# Nanobody variants at the surface of the transcriptional activator Mta

The target was the HTH-type transcriptional activator Mta from Pseudomonadota, possibly a single domain of it.

Target sequence: MMAEWYVKDLSKITWVSVQTLHHYDRIDLLKPSVCLSNGYRIYSEKDLLRLQQIIALKFFGFELSQIKALLAGSAGAIEHFSVQAKLLEQKAMTRLDALKQMLRL

Starting nanobody, numbered sequentially along the chain: QVQLVESGGGLVQPGGSLRLSCAASGSISSISGMGWYRQAPGKQRELVAHISSDGSSRYADSVKGRFTISRDNAKNTVYLQMNSLKPEDTAVYYCNELIVFGGIVLILFSSSYSSWGQGTQVTVSS

Here is the predicted structure of the unmutated complex.
Amino acid sequence: MMAEWYVKDLSKITWVSVQTLHHYDRIDLLKPSVCLSNGYRIYSEKDLLRLQQIIALKFFGFELSQIKALLAGSAGAIEHFSVQAKLLEQKAMTRLDALKQMLRL
Amino acid sequence: QVQLVESGGGLVQPGGSLRLSCAASGSISSISGMGWYRQAPGKQRELVAHISSDGSSRYADSVKGRFTISRDNAKNTVYLQMNSLKPEDTAVYYCNELIVFGGIVLILFSSSYSSWGQGTQVTVSS
């Protein structure tokens, strides 16, 4: 059976704060699969996967609005993702080259 | 493909100790950490502790000061030393690979990497 989490349970397995999960809900980045009539949010395994995608894209330097567009699958968002990936690669190479030169001094 | 096998659980009295082992077959990525999770009856699985490749570790508030996670890279094995056990620690304990970004845990969920093993049962009762 598929696992389901209330927001506190999702926070306990991922260590993403409840405040962050509420923020992602407010900006429509990660909506719970079910919102009960009493206001409780229920997240599915699909929602956990999406949360992990959000965290990975944030790690690579994308802003939340960019992540929202990328996960919506628009063609412009995919092109933007490719440009950002190339930029991050170039920044990493530049930092590595600078470090190598400093160590040779 | 990495396979993880948990062992070392058992029945113990309150205040007792157990050491869990998580043996990995295959390579663990240099950026990956390892985590111990637990699932009590009727509750959802929760992250208890994790250790990164550089040896740094973090713990859930409910186990800080009582549990210690460690790794032996030569044996490709991660351990959870559990001291001062309480009845509320009763659960099935699982290990899994995870990635940690700035204190945020990323569980690699897929059919290949997020498959949970059978776990190891820990029962704390008088």

All structures and binding effects described here were predicted by computation, and none was measured.

## CDR3 and the target's Trp15, Gln52 and Ile55

The first variant changed the binder's Tyr59 to Arg, Leu106 to Phe and Ile107 to Glu, and the predicted result was a large decrease in binding. Tyr59, in CDR2, had only grazed the target's Trp15. In CDR3, Leu106 had rested on the target's Ile55, while Ile107 lay against Ile13 and Gln52 and hydrogen-bonded to the latter through its backbone. The variant could not be placed reliably. A charge in this largely nonpolar setting may have been costly, as may the bulkier ring beside it.

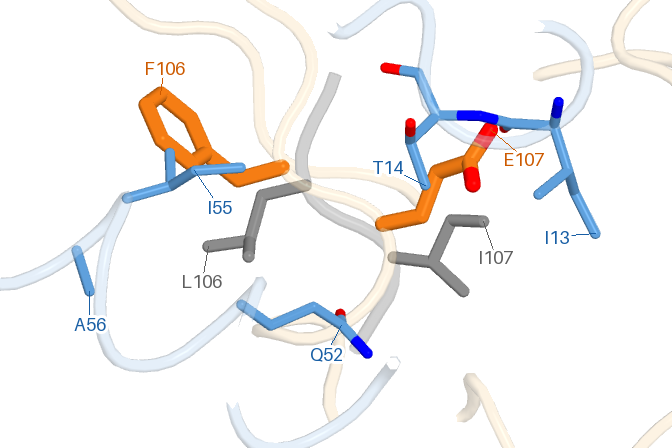
The mutations Leu106 to Phe and Ile107 to Glu, laid onto the earlier pose near Ile13, Gln52 and Ile55, with old side chains gray, new ones orange and target residues blue. Throughout, dashed lines are the polar contacts of just the one model drawn; the description keeps to bonds found in a majority of the models.

Where Tyr59 to Arg was combined with Val105 to Gln and Phe109 to Asn, predicted affinity fell steeply. Val105 had leaned on the target's Trp15, and Phe109 had brushed its Leu49. No dependable pose emerged, perhaps because polar amides were poor substitutes against these hydrophobic residues. The starting design remained the running best.

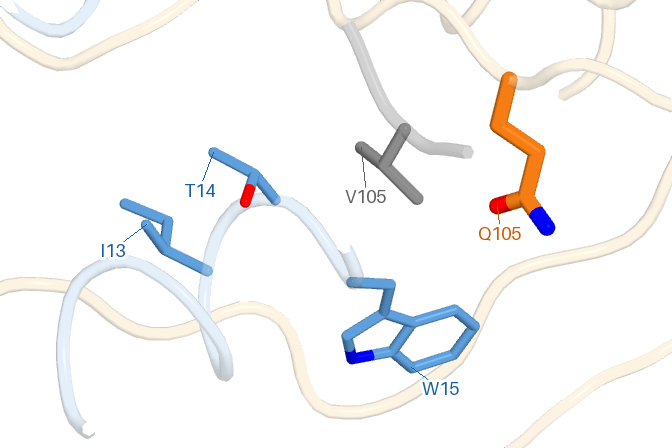
Val105 to Gln, with the target's Ile13, Thr14 and Trp15.

The interaction made by the variant with Val105 to His, Leu106 to Val and Tyr113 to Glu was predicted to gain strength over the running best. The pose shifted, and position 105 moved from the target's Trp15 to Ile55. The shorter Val106 now lay only lightly against Thr14, Trp15 and Ile55, while position 113 had no stable partner before or after. The loop may have settled more comfortably, although no single mutation could be credited. All three were carried forward.

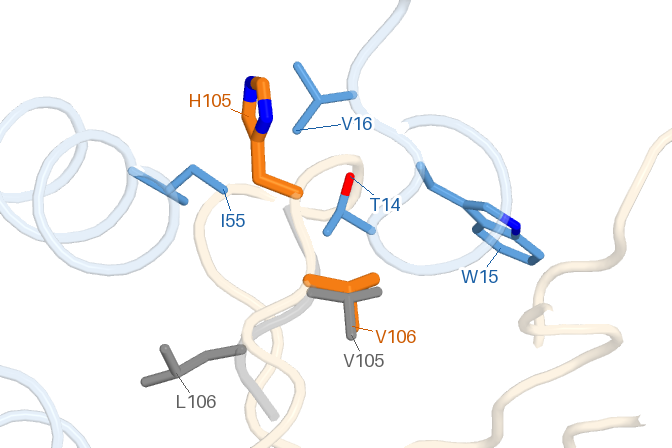
Leu106 to Val and Val105 to His near the target's Thr14, Trp15, Val16 and Ile55, with the old binder laid onto the new pose.

## The three loops and the target's helical face

For Ile31 to Tyr, Tyr59 to Arg and Glu97 to Gln, the computed change in binding was essentially nil. The binder's positions 31 and 97 made no lasting contact in either form, and Arg59 skimmed the target's Trp15 as tyrosine had. This tolerance suggested that the earlier losses involving Arg59 arose from the accompanying CDR3 mutations. The running best was retained.

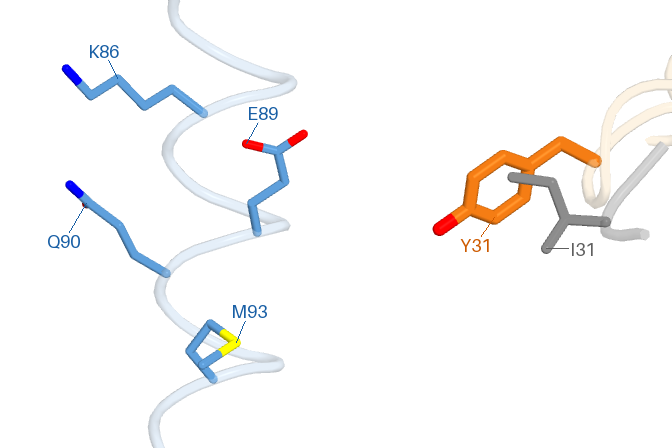
Ile31 to Tyr, with the target's Lys86, Glu89, Gln90 and Met93.

With Phe101 to Trp, Gly102 to Met and Ser111 to Asn, the binder's expected affinity dropped sharply. Phe101 had covered the target's Ile55, Ala56 and Phe59, Gly102 had just reached Phe59, and Ser111 had no regular partner. The variant had no trustworthy pose. Enlarging two adjacent residues may have crowded this hydrophobic patch, or the loop may have needed the flexibility of glycine.

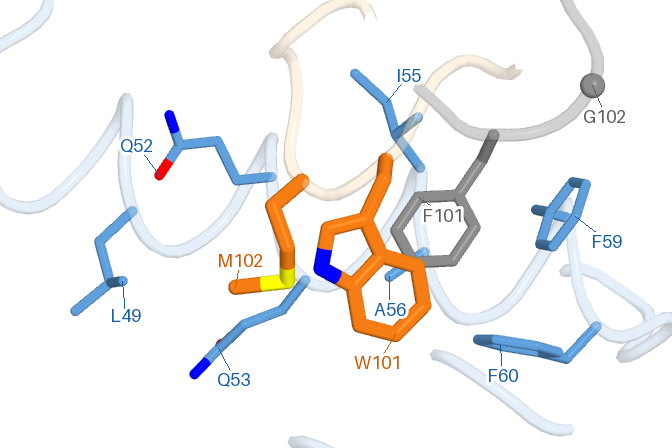
Phe101 to Trp and Gly102 to Met, with target residues including Ile55, Ala56, Phe59 and Phe60.

The variant carrying Ile99 to Gly and Ile107 to Pro was modelled as losing strength against the running best. Ile99 had not engaged the target steadily, whereas Ile107 had sat against its Gln52 and Ala56. The new binding geometry was uncertain. Proline restricts the backbone and glycine loosens it, so either could have distorted CDR3.

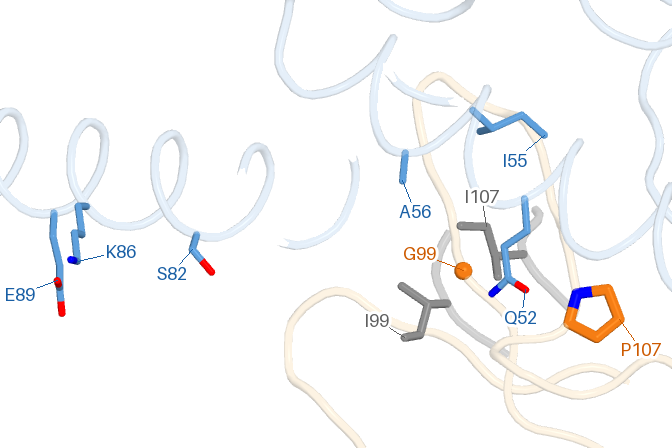
Ile107 to Pro and Ile99 to Gly, with target residues including Gln52, Ile55 and Ala56.

The predicted effect of Tyr59 to Gly, Leu108 to Gln and Ser112 to Asn was a decrease in binding. Position 59 kept its marginal contact with the target's Trp15, and position 112 remained unengaged. Leu108 had rested on the target's Ile13, whereas Gln108 made a backbone hydrogen bond to Gln52 instead. That bond plausibly failed to repay the lost hydrophobic contact, and the variant was set aside.

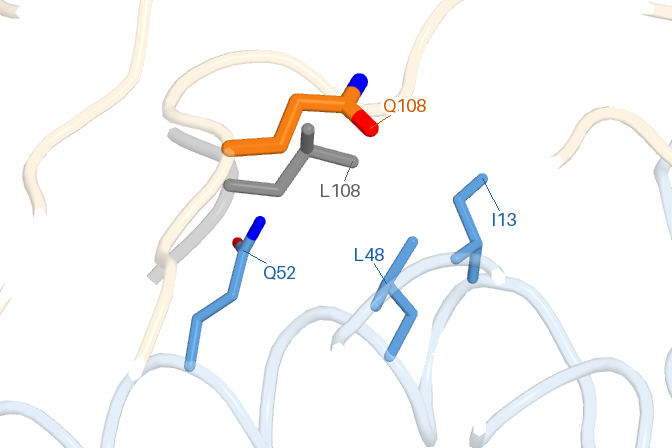
Leu108 to Gln, with the target's Ile13, Leu48 and Gln52.

## Around the target's Thr14 and Phe59

When Ile104 was changed to Gly and His105 back to Val, predicted affinity climbed. Ile104 had grazed the target's Trp15, and Gly104 lay loosely near Thr14, Val16 and Ile55. Position 105 gave up its packing on Ile55 and formed a hydrogen bond with Thr14, backbone to backbone. Valine had lacked this bond in the starting design, so the neighbouring glycine may have helped the main chain approach. The pair entered the running best.

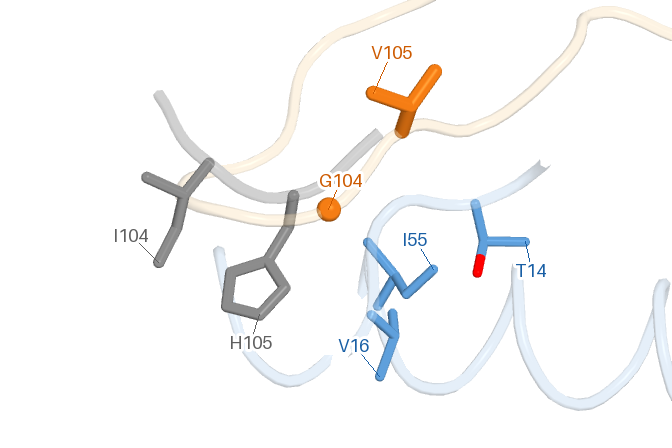
His105 to Val and Ile104 to Gly beside the target's Thr14, Val16 and Ile55, with the old binder laid onto the new pose.

The interaction made by the Phe101 to Leu variant was predicted to keep roughly the strength of the running best. Phenylalanine had spanned the target's Ile55, Ala56, Phe59 and Phe60, while leucine, in a shifted pose, held only Phe59. The contacts did not explain why this cost so little, though a hydrophobic group on Phe59 may have sufficed. Phe101 was kept.

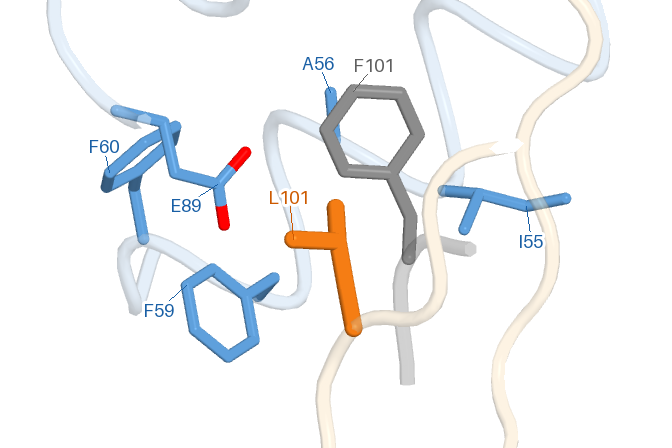
Phe101 to Leu, with target residues including Ile55, Ala56, Phe59 and Phe60.

For Ser29 to Arg, Phe101 to Asn and Val105 to Ile, the computed change was a large decrease in binding. Ser29 had made no stable contact, Phe101 had covered the patch around the target's Phe59, and Val105 had bonded to the Thr14 backbone. No reliable complex was obtained. Since leucine had been tolerated at 101, the polarity of asparagine was a likely cause, although the larger Ile105 may have contributed.

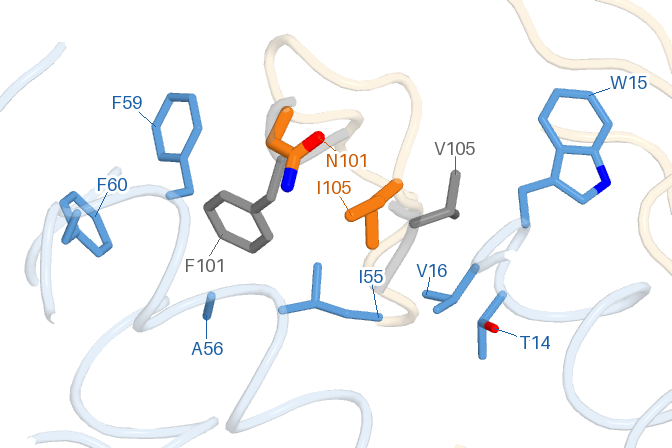
Val105 to Ile and Phe101 to Asn, laid onto the earlier pose, with target residues including Thr14, Trp15, Ile55 and Phe59.

## The target's Trp5 to Leu49 region and the neighbouring helix

Where Ser112 alone was changed to Trp, the binder's predicted affinity rose greatly. Serine had found no steady partner. Tryptophan packed against the target's Ala3, Trp5, Ile13, Glu45 and Leu48, and its backbone hydrogen-bonded to Glu45. As the pose adjusted, the binder's Val105 gained packing on Thr14 and its Leu47 lost contact with Ile13. The broad indole ring apparently covered a mostly nonpolar site that neither serine nor asparagine had reached. This variant became the running best.

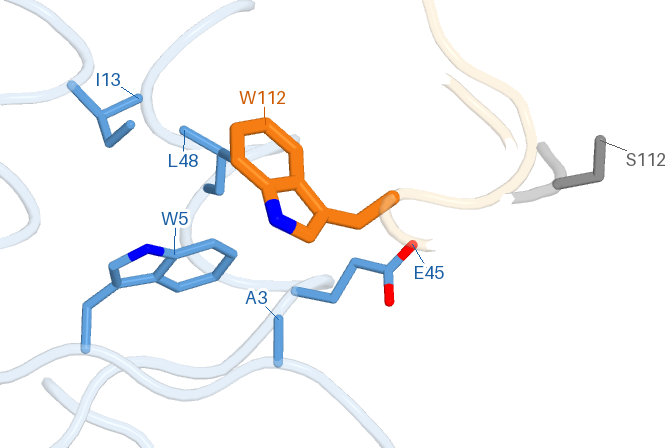
Ser112 to Trp among the target's Ala3, Trp5, Ile13, Glu45 and Leu48, with the old binder laid onto the new pose.

The Val106 to Leu variant was predicted to lose much strength against the running best. Valine had fitted against the target's Gln52 and Ile55, whereas leucine lay on Ile55 and Ala56. The binder's Phe101 lost Ala56, its Phe109 lost Leu49, and its Glu113 came close to the like-charged target Glu45. New contacts from Val105 to the target's Trp15 and Gln52 evidently did not compensate. The longer side chain seemed to displace the loop, and Val106 stayed.

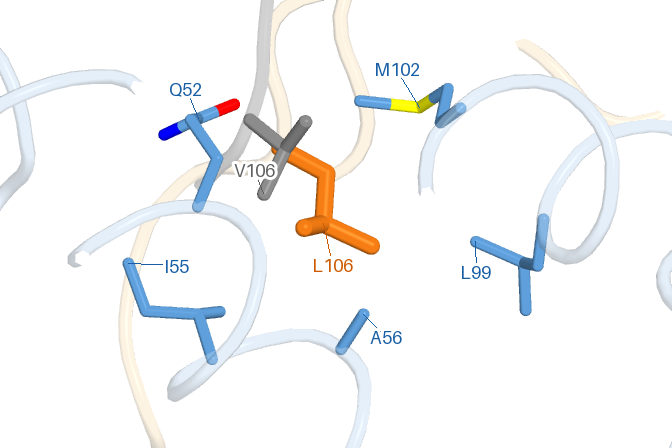
Val106 to Leu, with target residues including Gln52, Ile55 and Ala56 and the old binder laid onto the new pose.

The modelled consequence of Arg58 to Lys with Phe109 to Ala was a decrease in binding. Arg58 had packed against the target's Trp15, which lysine scarcely reached, and alanine lost the hold of Phe109 on the target's Leu48 and Leu49. The binder's Ser111 gained a hydrogen bond to the target's Glu45. Both mutations removed a flat group suited to covering hydrophobic surface, so either could have accounted for the loss.

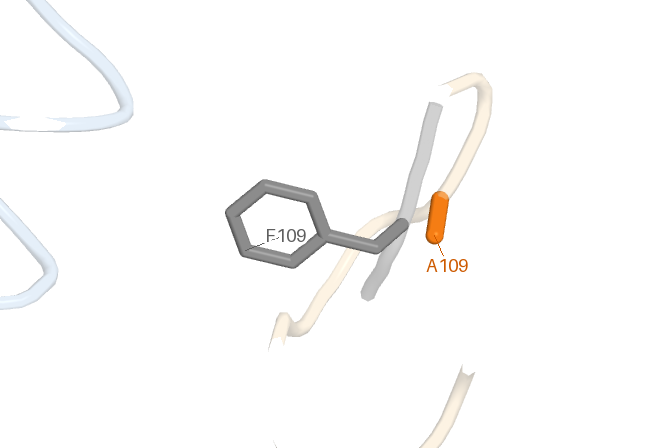
Phe109 to Ala, with the old binder laid onto the new pose and no target residue near enough to be drawn.

With Phe101 to Leu and Ile107 to Leu together, expected affinity fell markedly. Leu101 again held only the target's Phe59. Leu107 packed on Gln52, Ile55 and Ala56 but lacked the backbone bond that Ile107 had made to Gln52, and such a bond appeared at the binder's Leu108. Val105 lost both its bond and its packing with the target's Thr14, and Val106 left Gln52, despite added binder contacts with Ile13 and Trp15. Because Leu101 had been tolerated in an earlier background, a loop rearrangement caused by Leu107 seemed the likelier explanation.

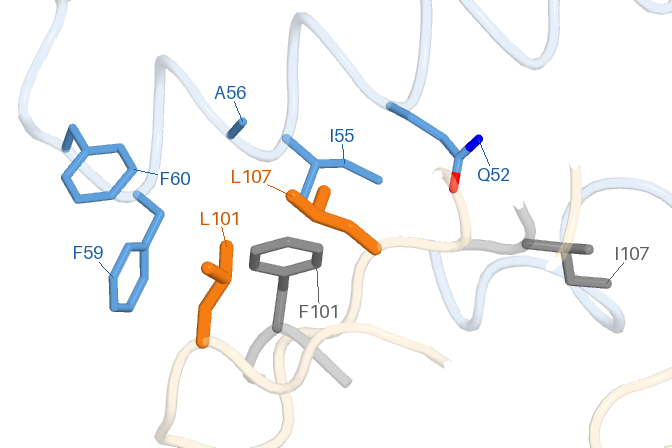
Phe101 to Leu and Ile107 to Leu, with the target's Gln52, Ile55, Ala56, Phe59 and Phe60.

The interaction made by the variant with Ile107 to Pro and Trp112 to Ser was computed to be far weaker than that of the running best. Proline, which has no amide hydrogen to donate, lost the backbone bond to the target's Gln52 and remained only in glancing contact. Serine gave up everything Trp112 had held, and the binder's Phe109 came away from the target's Leu48 and Leu49. Removing the tryptophan probably explained much of the loss, though proline may have added to it.

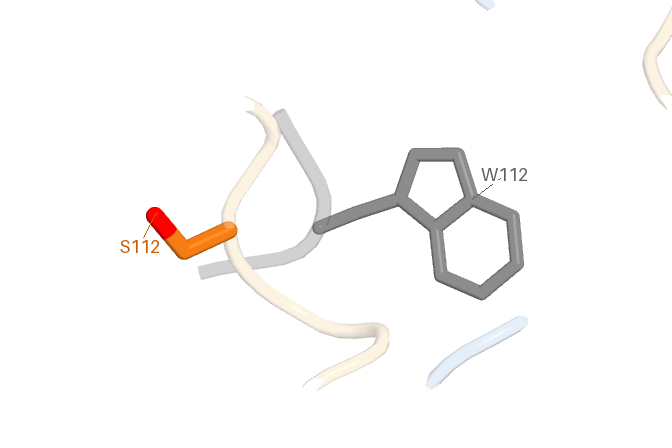
Trp112 to Ser, with the old binder laid onto the new pose and no target residue within drawing distance.

For Val106 to Ser, Phe109 to Tyr and Ser110 to Tyr, the predicted change in binding was a decrease. Ser106 abandoned the target's Gln52 and Ile55 and took over the Thr14 backbone bond from Val105, which moved onto Val16 and Ile55. The binder's Leu47 regained the target's Ile13, but Ile107 lost its bond to Gln52. Tyr109 did not maintain the packing on Leu48 and Leu49, and position 110 stayed unengaged. Hydroxyl groups at 106 and 109 may have suited these nonpolar contacts poorly.

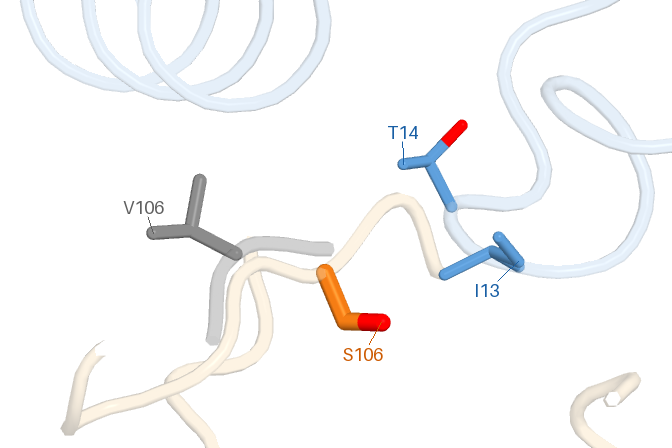
Val106 to Ser beside the target's Ile13 and Thr14, with the old binder laid onto the new pose.

## The interface as a whole

The best design overall was the Ser112 to Trp variant, which also carried Ile104 to Gly, Leu106 to Val and Tyr113 to Glu relative to the start. It was predicted to bind far better than the starting nanobody, with a confidently modelled interface.

Its sequence was: QVQLVESGGGLVQPGGSLRLSCAASGSISSISGMGWYRQAPGKQRELVAHISSDGSSRYADSVKGRFTISRDNAKNTVYLQMNSLKPEDTAVYYCNELIVFGGGVVILFSSWESSWGQGTQVTVSS

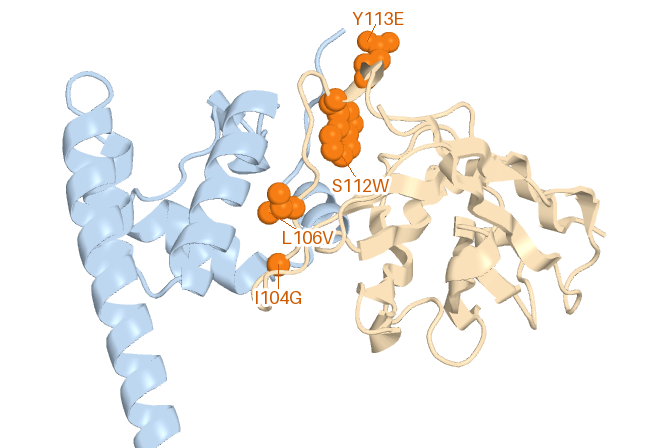
The whole final complex, with the target pale blue, the binder pale orange and side chains that differ from the start as orange spheres.

The predictions favored a hydrophobic CDR3 with a closely fitted backbone. The clearest preferences, each shown by a single mutation, were tryptophan at binder position 112, against the target's Trp5, Ile13 and Leu48, and compact valine over leucine at 106, against Gln52 and Ile55. Position 101 appeared to need a moderately sized hydrophobic group on the target's Phe59. Combined mutations further supported Phe109 on Leu48 and Leu49, and Gly104, Val105 and Ile107 in the stretch whose backbone bonded to Thr14 and Gln52.

Outside CDR3, the binder's Leu47, His50 and Arg58 gathered around the target's Trp15, Glu46 formed a salt bridge with Lys12, and Gln44 engaged Glu4, Trp5 and Asp9. Of these binder residues only Arg58 was varied, so the needs of the others remained untested.

The predictions argued against lengthening residue 106 or shrinking 112. Less directly, they disfavored polar replacements at 101, 106, 108 and 109, added bulk across 101 and 102, and glutamate, proline or leucine at 107. Extra contacts did not rescue variants in which the loop lost its fit elsewhere.